# A nanobody against a Treponema DUF4325 protein

The starting design is a nanobody that lays its CDR2 along a strand of the target, a DUF4325 domain-containing protein from Treponema, and reaches onto the neighbouring helices.

Target: MEYQMDKYGTNITNEEVTSKLSNDIMKIINDTKDEIITLNFGNIKLLSTIAARSIFKPIADKYNLEKMFQRIEMLNVEKDLRVILNHALNSLVSET

Starting binder: QVKLQESGGGLVQPGESLTLSCAVSVRSFSIPALGWYRQAPGKQREMVASIDRFGIRFYLDSVKGRFTVSRDNTKNTVKLQMNSLKPEDTAIYYCNADTEADDIETDYWGQGTQVTVSS

Predicted starting complex, target first:
Amino acid sequence: MEYQMDKYGTNITNEEVTSKLSNDIMKIINDTKDEIITLNFGNIKLLSTIAARSIFKPIADKYNLEKMFQRIEMLNVEKDLRVILNHALNSLVSET
Amino acid sequence: QVKLQESGGGLVQPGESLTLSCAVSVRSFSIPALGWYRQAPGKQREMVASIDRFGIRFYLDSVKGRFTVSRDNTKNTVKLQMNSLKPEDTAIYYCNADTEADDIETDYWGQGTQVTVSS
């Protein structure tokens, strides 16, 4: 299942946007059993590390991260954005 | 520090498959992301596929469903399975290791392997 990360705009910098994105992704996780969830970043112009954490923190809190990451693919993530996503995810995992 | 050696490139017909492999030589440091970039003549280098330490896979839209990236941390290798190859996939493919953990954008690159899909 492919989900467009630009659904609420191309700049992901505020909690209202990140909350909506996080809730949409969690609904997909719950509504699909073993399907790969593809997050498309093709039109994203701005994503902060704080915003990336806000998207994935609720998912990390609710689900087994190891299993969920195996279901997640990301499309069209440029290098700078990939670095931001990796930083955000590292901070969520390293809290143990 | 980090040494990368690609293999598996070659000349193929449209619709055929290739598997690229990259051996990553690193000692006591975990690489945050390993992946594949490509550069065709006259174009900028673009990320094709990457896999992070958590197993999250990143793809260029035009290769999604055709290419699969995988990582074997016990052998320190990353592979790119390329299926249904098209002439527009013709490029030099580079293995990349991103070591962002040191606050420096220190990317390590292989020498590249040519993939040619005849038209």
């Amino acid at each position: 299942m492919e989900y467009q990360m630009d659904k609420y705009g191309t700049n992901i910098t505020n909690e209202e946007v990140t909350s909506k994105l996080s809730n949409d992704i969690m609904k997909i996780i719950n509504d699909t059993k073993d399907e790969i969830i593809t997050l498309n970043f093709g039109n994203i112009k701005l994503l902060s590390t704080i915003a990336a954490r806000s998207i994935f923190k609720p998912i990390a809190d609710k689900y087994n991260l190891e299993k969920m990451f195996q279901r997640i693919e990301m499309l069209n993530v440029e290098k700078d954005l990939r670095v931001i996503l990796n930083h955000a995810l590292n901070s969520l995992v390293s809290e143990t | 520090q980090v040494k990368l050696q690609e293999s598996g490139g070659g000349l193929v017909q449209p619709g055929e498959s290739l598997t690229l492999s990259c051996a990553v030589s690193v000692r006591s440091f975990s690489i945050p992301a390993l992946g594949w970039y490509r550069q065709a003549p006259g174009k900028q280098r673009e990320m094709v596929a990457s896999i992070d330490r958590f197993g999250i896979r990143f793809y260029l839209d035009s290769v999604k469903g055709r290419f699969t990236v995988s990582r074997d941390n016990t052998k320190n290798t990353v592979k790119l399975q390329m299926n249904s190859l098209k002439p527009e996939d013709t490029a030099i493919y580079y293995c990349n290791a991103d070591t962002e953990a040191d606050d420096i954008e220190t990317d390590y690159w292989g020498q590249g392997t040519q993939v040619t899909v005849s038209s």

Numbering is sequential along each chain, not by an antibody scheme, and residues are the binder's unless marked as the target's. Arg57 and Tyr59 pair backbone to backbone with the target around its Met74. Phe54, Ile56 and Phe58 supply hydrophobic packing, while Asp98 and Asp107 in CDR3 form salt bridges with target Arg82 and Lys79, respectively.

All structures and outcomes here are computed, not measured. Each step alters the template, meaning the best design so far, and its substitutions are kept only if it improves on that design.

## The CDR2 strand and its neighbours

Q: Are phenylalanine 58 to valine and aspartate 107 to tyrosine likely to harm binding?

A: Yes, they are predicted to be very harmful. Phe58 rests against target Met74, Val77 and Arg82, a span valine probably cannot cover, and tyrosine lacks the charge that pairs with target Lys79. The variant cannot be placed reliably, so its contacts are unknown.

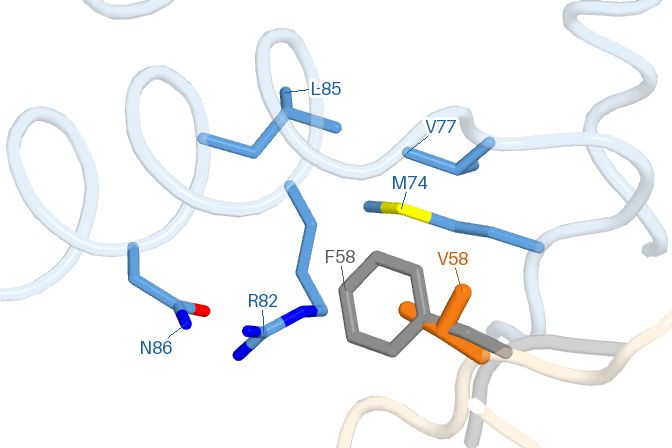
Phenylalanine 58 to valine, with the old side chain gray, the new one orange, and target residues including Met74, Val77 and Arg82 blue. Here and below, any dashes link polar atoms that lie close in one sampled model; the text follows the consensus of the predictions, so the two can differ.

Q: Do isoleucine 56 to glutamine, tyrosine 59 to phenylalanine and aspartate 107 to glycine hurt or help?

A: They hurt predicted binding. No dependable placement emerges, but glutamine would bring a polar amide to the hydrophobic target Phe69 and Met74, and glycine cannot make a salt bridge.

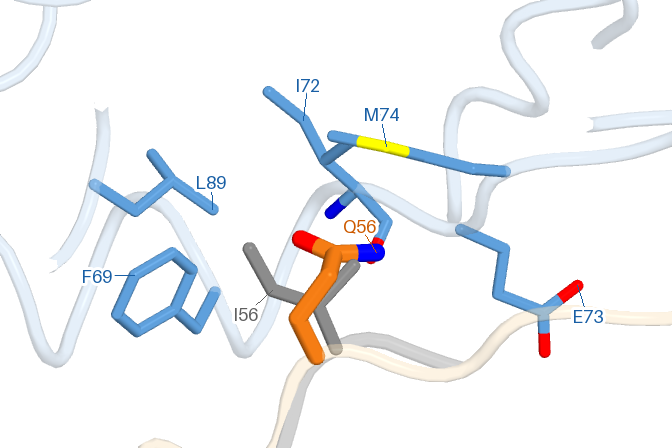
Isoleucine 56 to glutamine, with target Phe69 and Met74.

Q: Would you expect phenylalanine 58 to isoleucine, tyrosine 59 to valine and aspartate 107 to leucine to loosen the binder's hold?

A: Yes, the modelled hold loosens. The new contacts are uncertain, though smaller aliphatic side chains may stand in poorly for the rings against target Met74 and Glu73. The charge facing target Lys79 also goes.

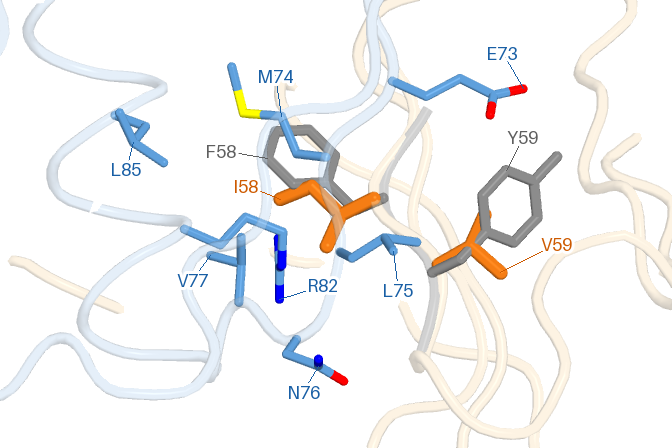
Phenylalanine 58 to isoleucine and tyrosine 59 to valine, overlaid on the template's pose near target Glu73, Met74 and Val77.

Q: Do arginine 57 to serine and asparagine 96 to lysine compromise recognition of the target?

A: Yes, predicted recognition suffers badly, and the binder's position becomes unclear. Arg57 hydrogen-bonds to the backbone of target Gln70 and forms a salt bridge with target Glu73, roles a short, neutral serine probably cannot fill. Asn96 in CDR3 has no stable contact to lose, though lysine there may add a cost.

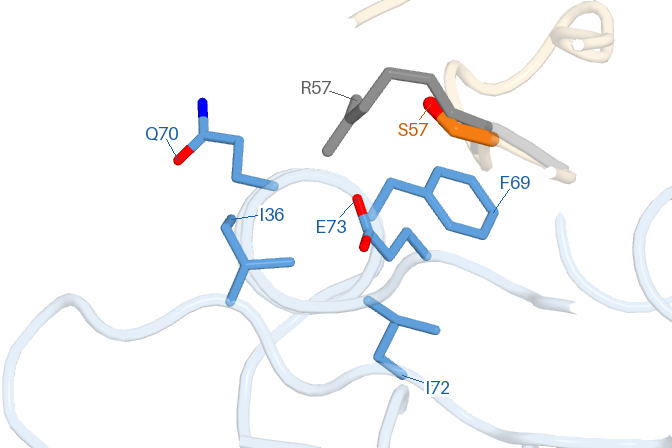
Arginine 57 to serine, with target Gln70 and Glu73.

Q: Are arginine 53 to valine and tyrosine 59 to tryptophan likely to be harmful?

A: Yes, computed binding weakens. Arg53 only grazes target Asn90, whereas Tyr59 lies against target Glu73. A bulkier ring might disturb the backbone pairing, but there is no trustworthy structure to check.

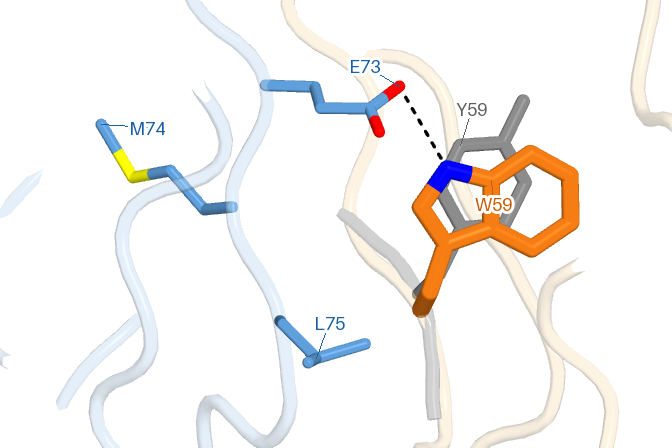
Tyrosine 59 to tryptophan, with target Glu73, Met74 and Leu75.

Q: Do serine 50 to arginine and phenylalanine 58 to leucine hurt or help?

A: They hurt predicted binding greatly, leaving the arrangement unresolved. Ser50 sits just beside target Arg82, so arginine may bring like charges together, while leucine removes the flat ring against that same residue.

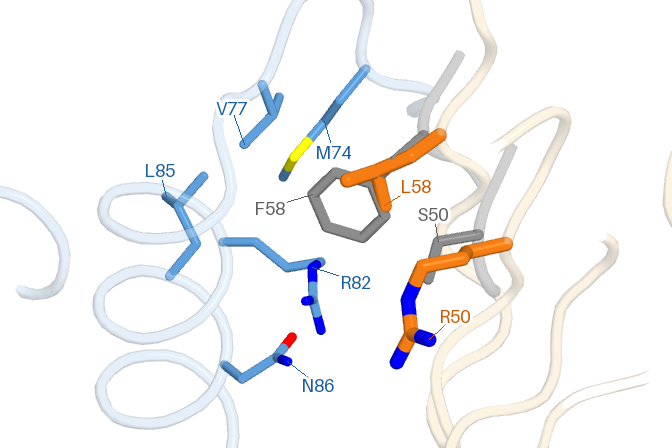
Serine 50 to arginine and phenylalanine 58 to leucine, with target Met74, Val77 and Arg82.

Q: Should phenylalanine 58 to glycine, tyrosine 59 to threonine and aspartate 107 to glutamate loosen the hold?

A: Yes, the modelled hold loosens sharply, with no clear placement. Glutamate keeps the negative charge, so suspicion falls on the lost rings. Glycine may both leave a cavity and make the strand too flexible.

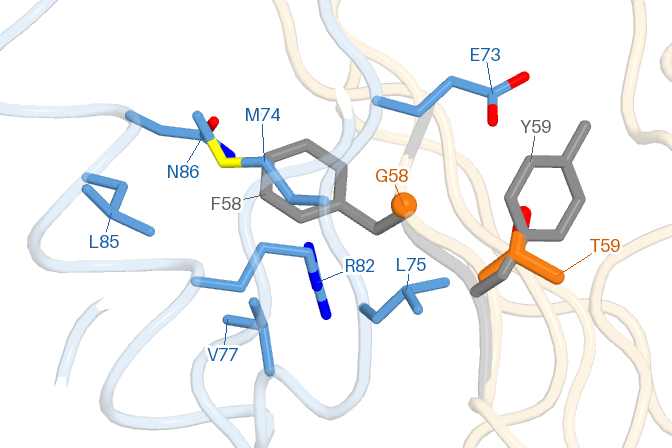
Phenylalanine 58 to glycine and tyrosine 59 to threonine, overlaid on the template's pose near target Glu73, Met74 and Arg82.

Q: Do glycine 55 to arginine, arginine 57 to lysine and tyrosine 59 to asparagine compromise recognition?

A: Yes, predicted recognition declines. The geometry is uncertain, but arginine may crowd target Phe69, which Gly55 brushes. Lysine offers fewer hydrogen-bonding options than Arg57, and asparagine less surface than Tyr59.

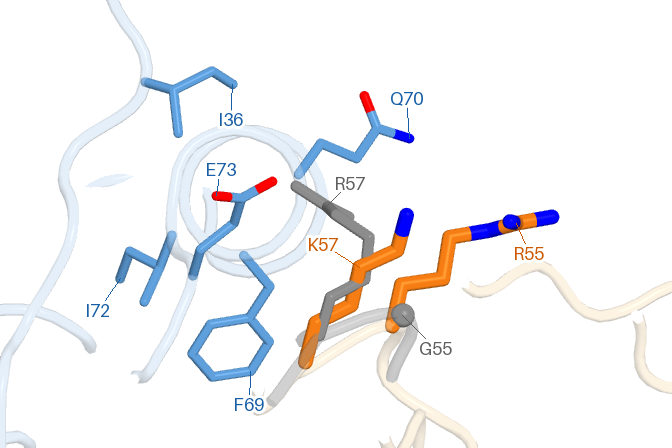
Glycine 55 to arginine and arginine 57 to lysine, overlaid on the template's pose near target Phe69, Gln70 and Glu73.

## Along the target's Arg82 helix

Q: Are phenylalanine 58 to valine and aspartate 98 to lysine likely to harm binding?

A: Yes, they are predicted to be harmful, and the variant finds no convincing position. Both original residues engage target Arg82, so the step probably trades attraction for repulsion while also thinning the packing.

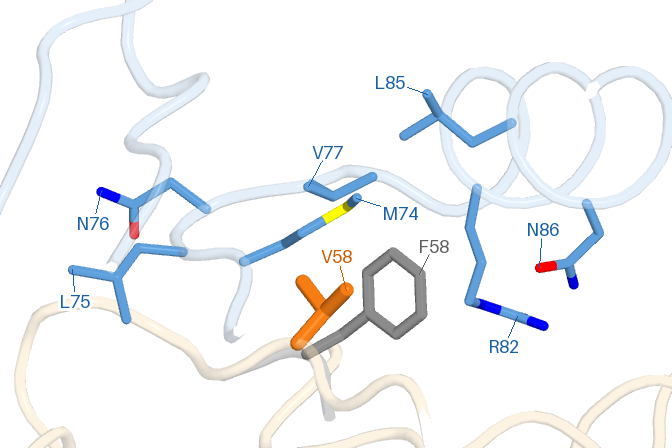
Phenylalanine 58 to valine, overlaid on the template's pose near target Met74, Val77 and Arg82.

Q: Do glutamate 100 to tyrosine and aspartate 107 to tyrosine hurt or help?

A: They hurt computed binding. Glu100 in CDR3 scarcely reaches target Val83, so losing Asp107's salt bridge is a plausible cause, though the new contacts cannot be established.

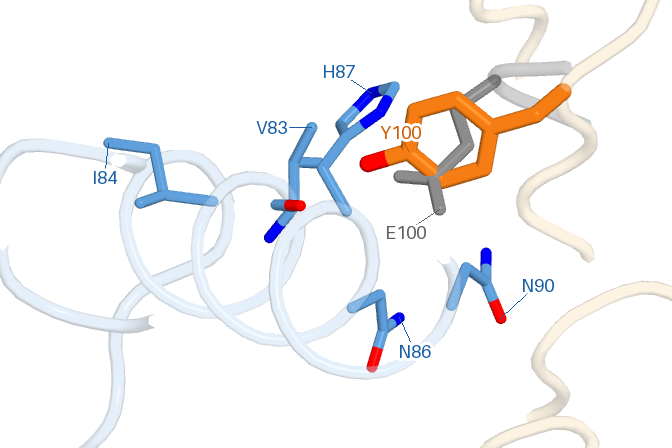
Glutamate 100 to tyrosine, overlaid on the template's pose near target Val83 and His87.

Q: Would you expect alanine 33 to glutamate and isoleucine 56 to leucine to loosen the hold?

A: No, the predicted hold tightens greatly, and both substitutions enter the template. Ala33 in CDR1 only skims target Arg82 and Asn86, whereas Glu33 forms a salt bridge with that arginine as Asp98 loses its own. Leu56 keeps the packing against target Phe69 and Met74, and Arg57 gains a hydrogen bond to the backbone of target Phe69. A better-placed negative charge may explain the gain, but neither substitution is tested alone.

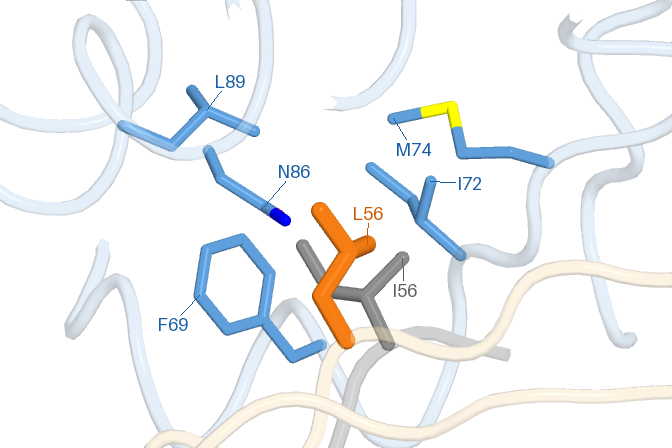
Isoleucine 56 to leucine, with target Phe69, Met74 and Leu89.

## Around target Phe69 and Met74

Q: Do phenylalanine 54 to leucine, glycine 55 to isoleucine and phenylalanine 58 to tyrosine compromise recognition?

A: Yes, predicted recognition falls steeply, with no reliable structure. Leucine may cover less of Phe54's patch on target Glu66, Phe69, Asn90 and Val93. Isoleucine could strain the loop, and tyrosine could bury an unpaired hydroxyl.

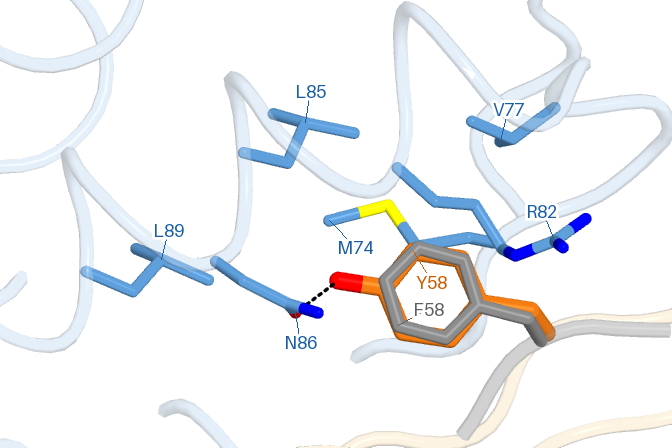
Phenylalanine 58 to tyrosine, with target Met74, Val77, Arg82 and Asn86.

Q: Are leucine 56 to tyrosine and aspartate 98 to serine likely to be harmful?

A: Yes, computed binding is far weaker. Asp98 now only brushes target Lys79, so tyrosine crowding target Phe69 and Met74 seems the likelier cause, although the variant's placement is uncertain.

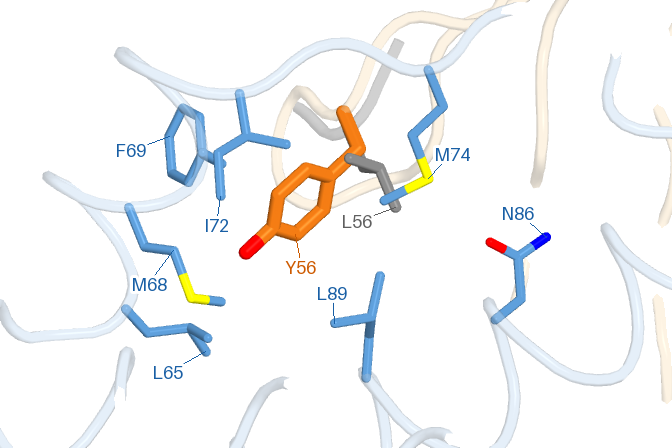
Leucine 56 to tyrosine, with target Phe69, Ile72 and Met74.

Q: Do leucine 56 to isoleucine and tyrosine 59 to lysine hurt or help?

A: They hurt predicted binding severely. Ile56 keeps its packing and adds target Leu89. Lys59 keeps the backbone pairing, adding a salt bridge with target Glu73 and contact with target Leu75, and Glu33 gains a hydrogen bond to target Asn86. However, Arg57 loses its bond to target Phe69, and framework Lys64 leaves target Thr38. These mixed changes do not explain so large a drop.

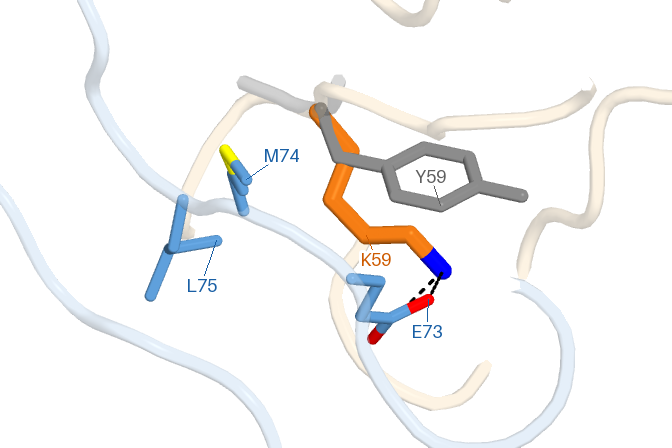
Tyrosine 59 to lysine, with target Glu73, Met74 and Leu75.

## Where CDR2 and CDR3 flank the helix

Q: Should phenylalanine 58 to leucine and aspartate 107 to tyrosine loosen the hold?

A: Yes, the modelled hold is much looser, and its geometry is unclear. Asp107 hardly meets target Lys79 in this template, which suggests the greater loss is Phe58's ring against target Met74, Val77, Arg82 and Asn86.

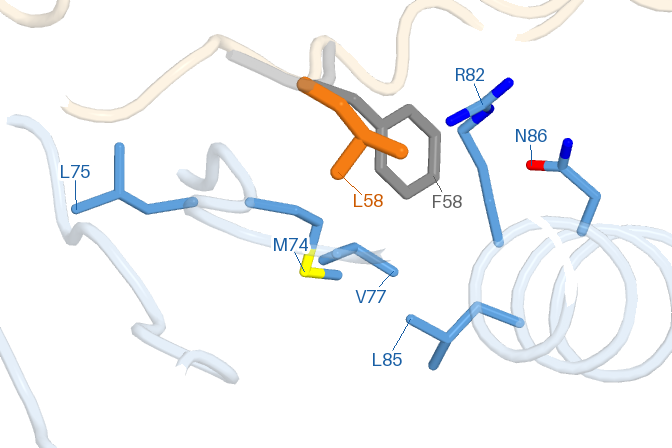
Phenylalanine 58 to leucine, overlaid on the template's pose near target Met74, Val77 and Arg82.

Q: Do aspartate 52 to alanine, glutamate 100 to threonine and aspartate 103 to glycine compromise recognition?

A: No, predicted recognition improves, and all three join the template. Thr100 settles against target Val83, where Glu100 has no lasting contact. Position 52 in CDR2 still grazes target Asn86, and position 103 in CDR3 remains without a steady partner. Glu33 gains a hydrogen bond to target Asn86, while Arg57 loses its bond to target Gln70. Threonine's methyl group may suit the valine, though shedding negative charge could also contribute.

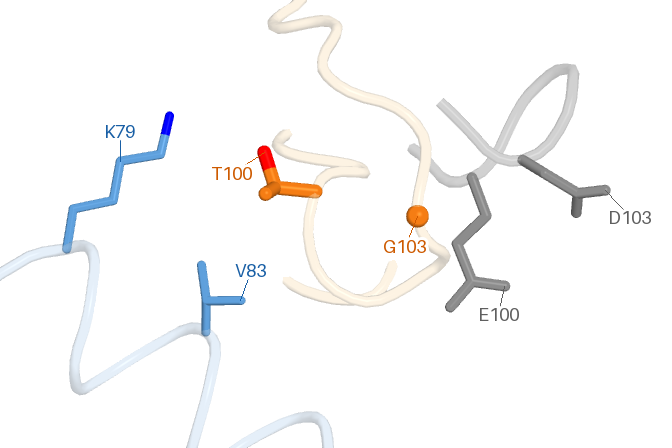
Glutamate 100 to threonine and aspartate 103 to glycine, with the old binder overlaid on the new pose near target Lys79 and Val83.

## What this target wants

The best design carries Glu33, Ala52, Leu56, Thr100 and Gly103. It is predicted to bind far better than the start, with moderate confidence in its interface.

Final binder: QVKLQESGGGLVQPGESLTLSCAVSVRSFSIPELGWYRQAPGKQREMVASIARFGLRFYLDSVKGRFTVSRDNTKNTVKLQMNSLKPEDTAIYYCNADTTADGIETDYWGQGTQVTVSS

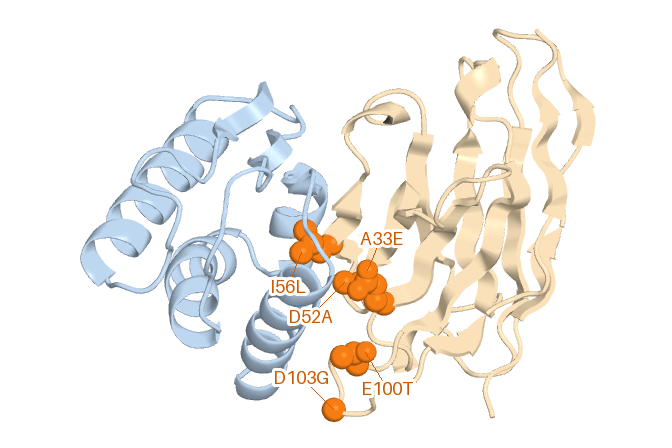
The final complex, with the target pale blue, the binder pale orange and side chains that differ from the start as orange spheres.

The predictions favor a CDR2 that pairs with the target's backbone at Met74 and Asn76 through Arg57 and Tyr59. Around it they favor hydrophobic side chains: phenylalanine at 54 against target Phe69 and Val93, leucine at 56 against target Phe69 and Met74, and phenylalanine at 58 against target Met74, Val77 and Arg82.

Along the helix, they favor glutamate at 33 for target Arg82 and Asn86, a compact threonine at 100 for target Val83, and aspartates at 98 and 107, which form salt bridges with target Lys79 in the final model.

They argue against replacing Arg57, Phe58 or Tyr59, putting polar or bulky groups at 56, or adding positive charge near target Arg82. Because every step combines substitutions, these preferences for individual positions remain inferences.